# Nanobody substitutions at the interface with a haemolysin-type calcium-binding domain protein

The target is a haemolysin-type calcium binding-related domain-containing protein from a Pseudomonadota bacterium.

Target sequence: MSCCIPNKILQLVERNLPLSVGWRSIDQVFFDATVDPAGITVTMTGSDLVISYGTSDQLTIENWTDADYRIEQFHFAWDSSTLTDFQMDGLIAP

Starting nanobody, numbered sequentially: DVQLQASGGGSVQAGGSLRLSCVASQNIFNFFNMGWYRQVPGSQRERVALINSTKTHYAGSVEGRFTISRDNAKNSIYLQMNNLKPEDSAVYYCRAFSNGVYWGQGTQVTVSS

All structures and binding outcomes described here come from computation, not experiment.

## Trial 1: Ile51Leu/Val101Lys

In the starting design, the first reference, CDR2 residue Ile51 grazes target Phe86, and CDR3 residue Val101 rests against target Ile92. The predicted effect of Ile51Leu/Val101Lys is a much looser hold on the target. No reliable binding mode emerges. A charge beside nonpolar Ile92 may be unfavourable, but either substitution could be responsible.

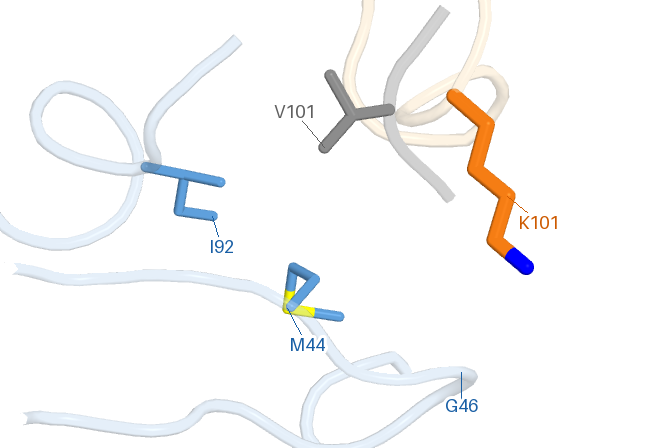
Val101Lys, overlaid on the reference pose near target Met44, Gly46 and Ile92, with the old side chain gray, the new orange and target residues blue. These views use one predicted model apiece and draw its polar contacts as dashes; a bond that most other predictions lack is treated as absent in the text.

## Trial 2: Phe32Asp/His57Gln

Phe32 in CDR1 lies against target Thr65, Asp66, Ala67 and Arg70, while His57 in CDR2 contacts target Phe86. The Phe32Asp/His57Gln variant is predicted to bind far less strongly than the reference, and its placement is uncertain. Losing both rings plausibly removes useful packing, and aspartate may repel target Asp66.

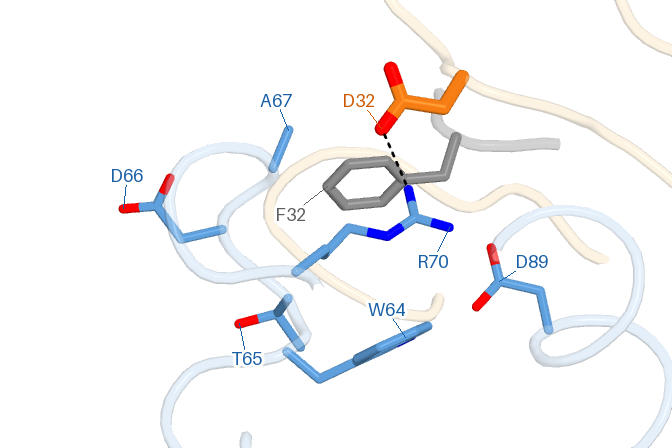
Phe32Asp with target Thr65, Asp66, Ala67 and Arg70.

## Trial 3: Ser98Arg

Ser98 in CDR3 only brushes target Thr65. For Ser98Arg, predicted affinity falls sharply, and the complex cannot be modelled with confidence. So slight a contact does not explain this; the loop may need a small residue here.

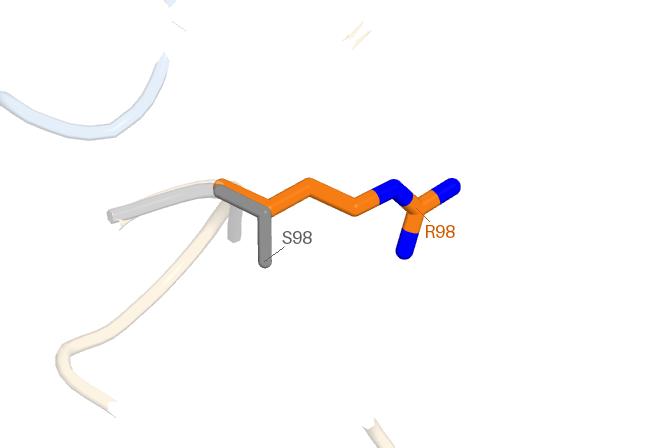
Ser98Arg overlaid on the reference pose, with no target residue near enough to draw.

## Trial 4: Phe32His

Phe32His places a smaller, more polar ring where phenylalanine meets target Thr65, Asp66, Ala67 and Arg70. The computed hold becomes much looser, with no dependable pose. This patch appears to prefer a larger, more hydrophobic ring.

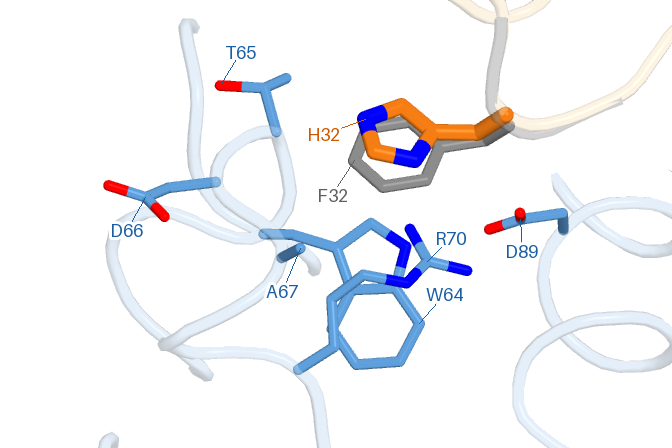
Phe32His overlaid on the reference pose beside target Thr65, Asp66, Ala67 and Arg70.

## Trial 5: Asn33Phe/Asn99Thr

Asn33 in CDR1 contacts target Phe86 and Asp89, hydrogen-bonding to the latter; Asn99 in CDR3 skims target Thr65. Asn33Phe/Asn99Thr is expected to bind much more weakly than the reference, and no convincing complex forms. Phenylalanine cannot supply the side-chain hydrogen bond, a likely cost, although Asn99Thr may contribute.

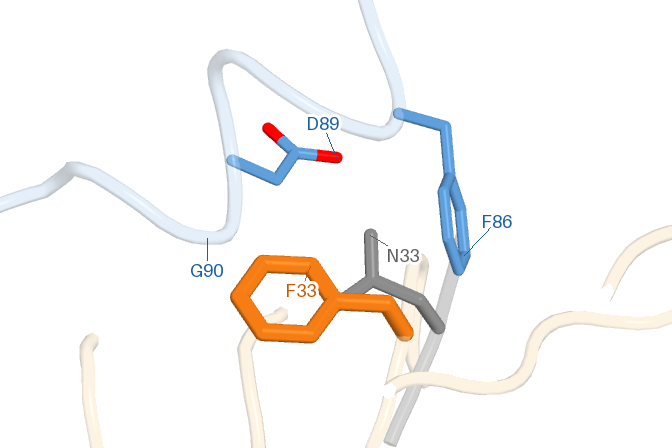
Asn33Phe with target Phe86, Asp89 and Gly90.

## Trial 6: Leu50Gln/Val101Met

Leu50 in CDR2 sits against target Phe86 and Gly90 in a helix, and Val101 against target Ile92. With Leu50Gln/Val101Met, modelled affinity drops steeply and the pose is unresolved. Glutamine may be too polar for Phe86, or flexible methionine may fit less well than branched valine.

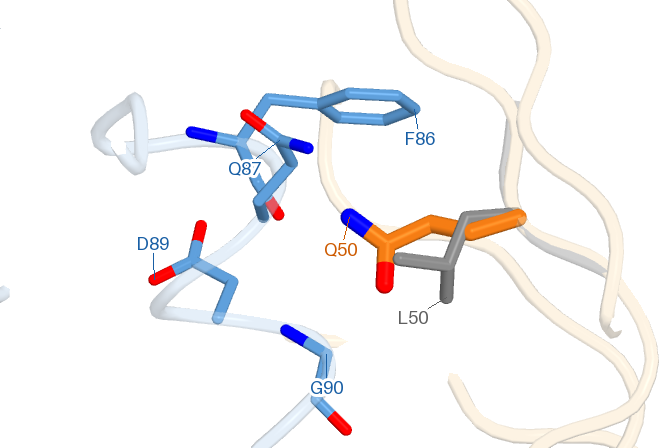
Leu50Gln overlaid on the reference pose near target Phe86 and Gly90.

## Trial 7: Asn33Arg/Lys55Leu

Asn33 hydrogen-bonds to target Asp89 and, like Lys55 in CDR2, touches target Phe86. Asn33Arg/Lys55Leu greatly loosens the predicted hold, leaving no trustworthy arrangement. Arginine could in principle pair with Asp89, but may be too long for the space asparagine occupies. The leucine's share is unknown.

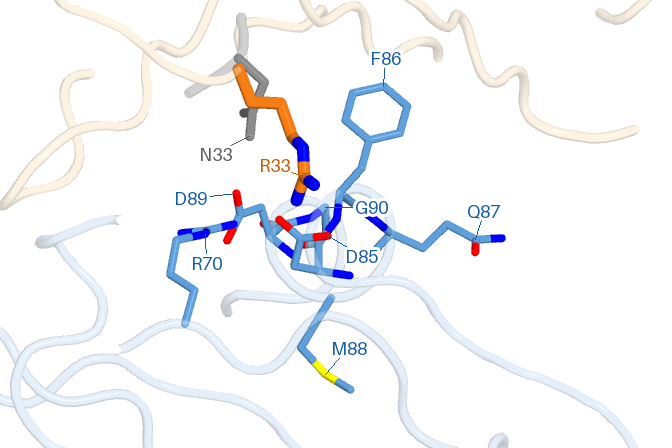
Asn33Arg with target Arg70, Phe86 and Asp89.

## Trial 8: Lys55Gln

Lys55Gln alters only the lysine lying against target Phe86. The variant is predicted to bind more strongly and becomes the reference. Gln55 keeps the same contact, so contacts alone do not explain the gain; a neutral amide may suit this aromatic surface better than a charge.

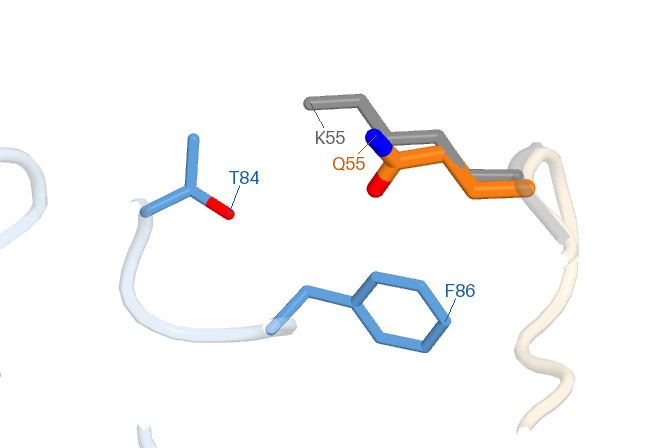
Lys55Gln with target Thr84 and Phe86.

## Trial 9: Val101Ile

Val101Ile adds a carbon to the side chain facing target Ile92. Predicted affinity rises, and the substitution joins Gln55 in the reference. Ile101 still meets Ile92, although framework Tyr37 loses its hydrogen bond to the backbone of target Gly90. Isoleucine probably fills the space better while retaining valine's branching, which the lysine and methionine tried earlier lack.

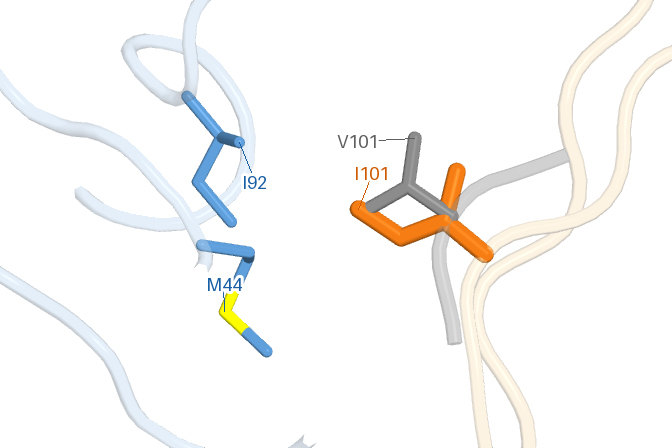
Val101Ile with target Met44 and Ile92.

## Trial 10: Asn52Gly/His57Tyr

Asn52 and His57, both in CDR2, contact target Phe86. Under Asn52Gly/His57Tyr the modelled hold tightens, and both substitutions are carried forward. Tyr57 lies against Phe86, while Gly52 makes only marginal contact. The larger ring may improve aromatic packing and glycine may relieve crowding, but neither can be credited separately.

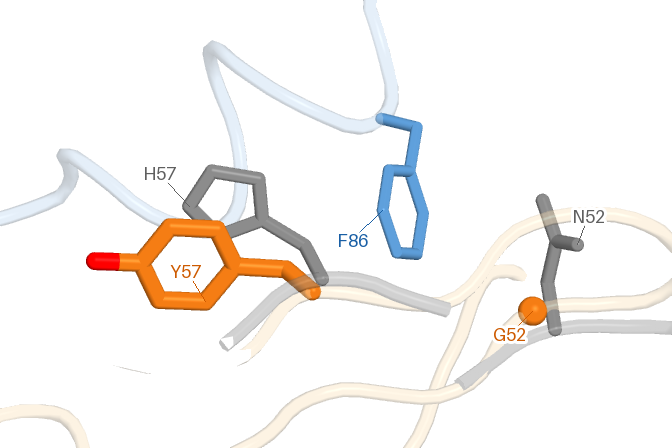
Asn52Gly/His57Tyr with target Phe86.

## Trial 11: Gly52Arg/Ser98Leu

Binder Gly52 and Ser98 lightly touch target Phe86 and Thr65, respectively. Gly52Arg/Ser98Leu is computed to bind far less strongly than the reference, without a credible pose. Both substitutions add bulk, so crowding at either site is plausible.

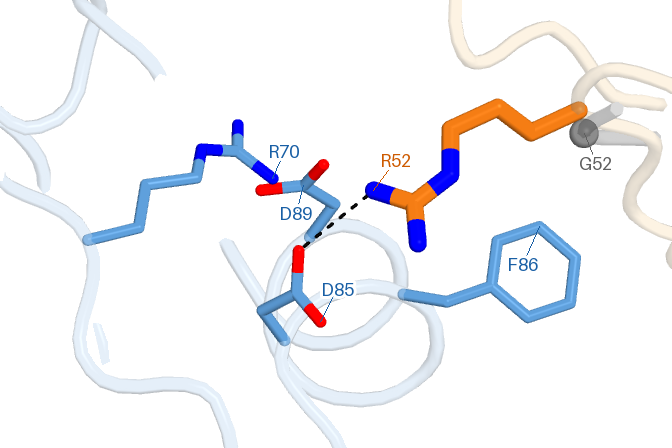
Gly52Arg with target Arg70, Asp85, Phe86 and Asp89.

## Trial 12: Gln55Gly/Asn99Arg

Binder Gln55 rests on target Phe86, and Asn99 grazes target Thr65. For Gln55Gly/Asn99Arg, expected affinity falls substantially. Gly55 scarcely reaches Phe86, Arg99 remains peripheral at Thr65, and binder Asn33 stops packing against target Asp89. Reduced coverage of Phe86 is a likely cause, though the arginine may also matter.

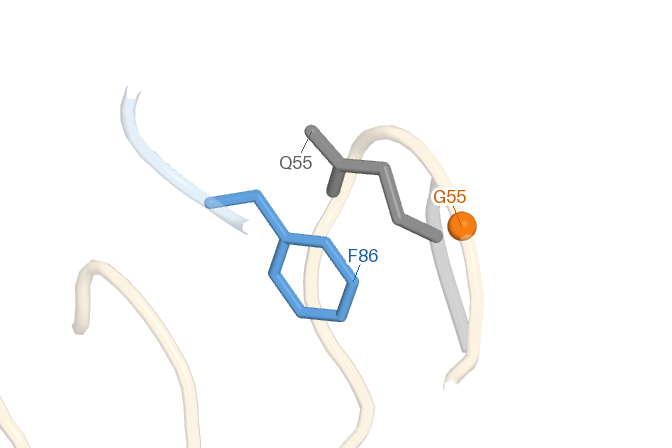
Gln55Gly with target Phe86.

## Trial 13: Gly52Trp

Gly52Trp introduces the largest side chain where glycine just reaches target Phe86. The predicted hold is far looser, and the binder has no well-defined position. Since asparagine and glycine are both accommodated, whereas tryptophan and the arginine-containing variant fare poorly, space here appears limited.

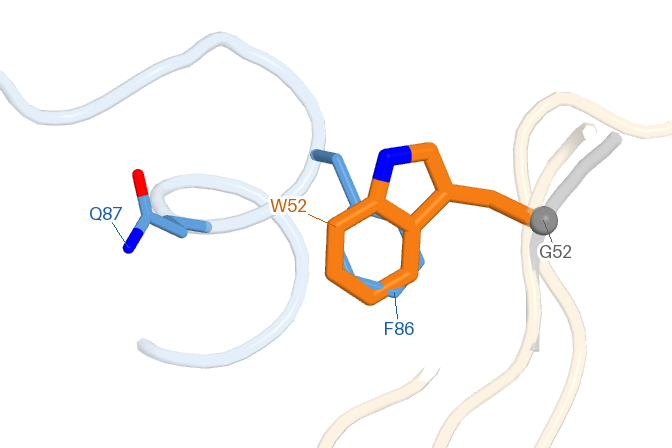
Gly52Trp overlaid on the reference pose beside target Phe86 and Gln87.

## Trial 14: Phe32Tyr

Phe32Tyr adds a hydroxyl to the ring that now contacts target Thr65, Ala67 and Arg70. The variant is predicted to bind about as strongly as the reference, which retains Phe32. Tyr32 preserves those contacts and hydrogen-bonds to the backbone of Thr65 and Ala67, but binder Asn33 loses its packing against target Asp89. These effects may cancel. The six-membered ring, absent from aspartate and histidine, seems to matter most.

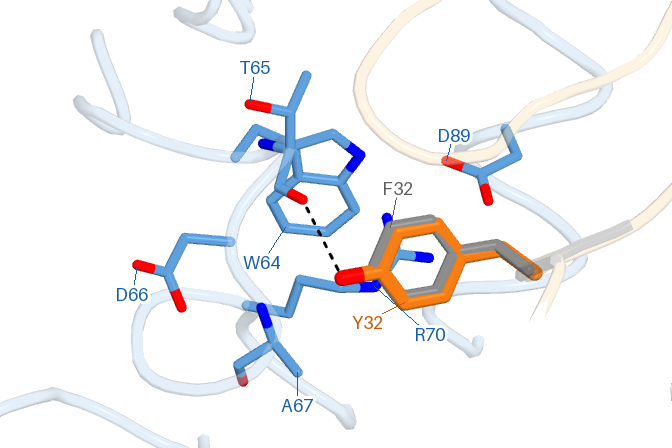
Phe32Tyr with target Thr65, Ala67, Arg70 and Asp89.

## Trial 15: Thr56Gly/Ser98Trp

Thr56 in CDR2 brushes target Phe86, as Ser98 does target Thr65. With Thr56Gly/Ser98Trp, computed affinity declines markedly. The binder adopts another pose, in which Gly56 has no consistent target contact and Trp98 only skims Thr65. Every enlargement tried at position 98 accompanies a loss, suggesting that bulk disturbs CDR3, although glycine could also unsettle CDR2.

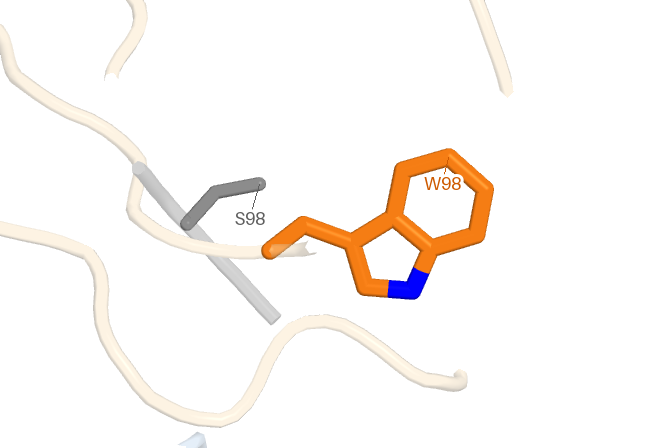
Ser98Trp, with no target residue near enough to draw.

## Trial 16: Phe97Ala

Phe97Ala removes the CDR3 ring that nestles among target Met44, Trp64, Thr65, Asp89 and Ile92. The modelled hold weakens greatly, and no reliable complex remains. Alanine presumably leaves this largely hydrophobic site unfilled.

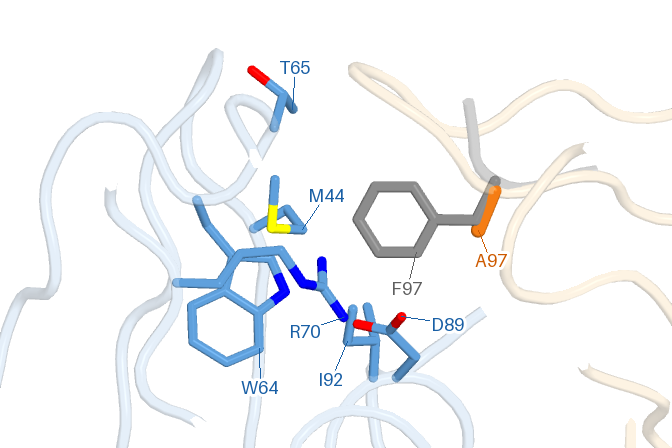
Phe97Ala overlaid on the reference pose with target Met44, Trp64, Thr65, Asp89 and Ile92.

## The resulting design and the target's preferences

The best design carries Asn52Gly/Lys55Gln/His57Tyr/Val101Ile. It has a confidently modelled interface and is predicted to bind far more strongly than the starting nanobody.

Final sequence: DVQLQASGGGSVQAGGSLRLSCVASQNIFNFFNMGWYRQVPGSQRERVALIGSTQTYYAGSVEGRFTISRDNAKNSIYLQMNNLKPEDSAVYYCRAFSNGIYWGQGTQVTVSS

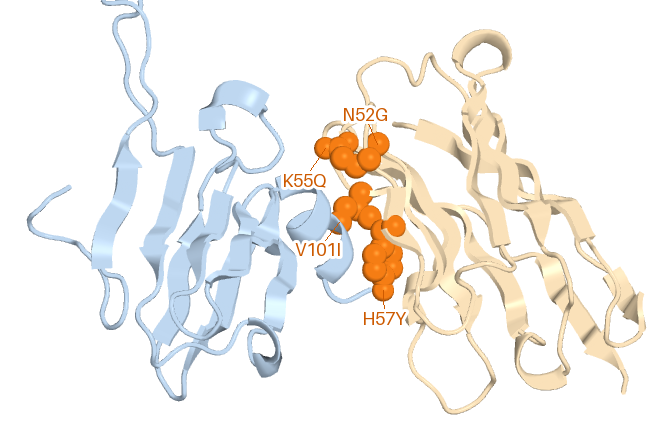
The final complex, with the target pale blue, the binder pale orange and the side chains that differ from the start as orange spheres.

The predictions favour aromatic rings at two binder positions: phenylalanine at 97, beside target Met44, Trp64 and Ile92, and phenylalanine or tyrosine at 32, against target Thr65, Ala67 and Arg70. Target Ile92 is best served by branched, hydrophobic isoleucine at binder position 101. Around target Phe86, the preferred binder combination is Leu50, Gly52, neutral Gln55 and aromatic Tyr57, although only the glutamine's benefit is isolated.

Polar contacts centre on the same target helix. Binder Asn33 hydrogen-bonds to target Asp89, while binder Arg95 and Arg47 bond to the backbone of Asp89 and Gly90, respectively. Framework Tyr37, Arg45 and Trp103 cover target Pro94. These arginines and framework residues are never varied, so their importance is inferred from structure alone.

The predictions disfavour bulk at binder positions 52 and 98, alanine at 97 and histidine at 32. On the weaker evidence of paired substitutions, they also argue against replacing Asn33 with a large residue, placing aspartate at 32, making position 50 polar, removing the side chain at 55, or putting lysine or methionine at 101.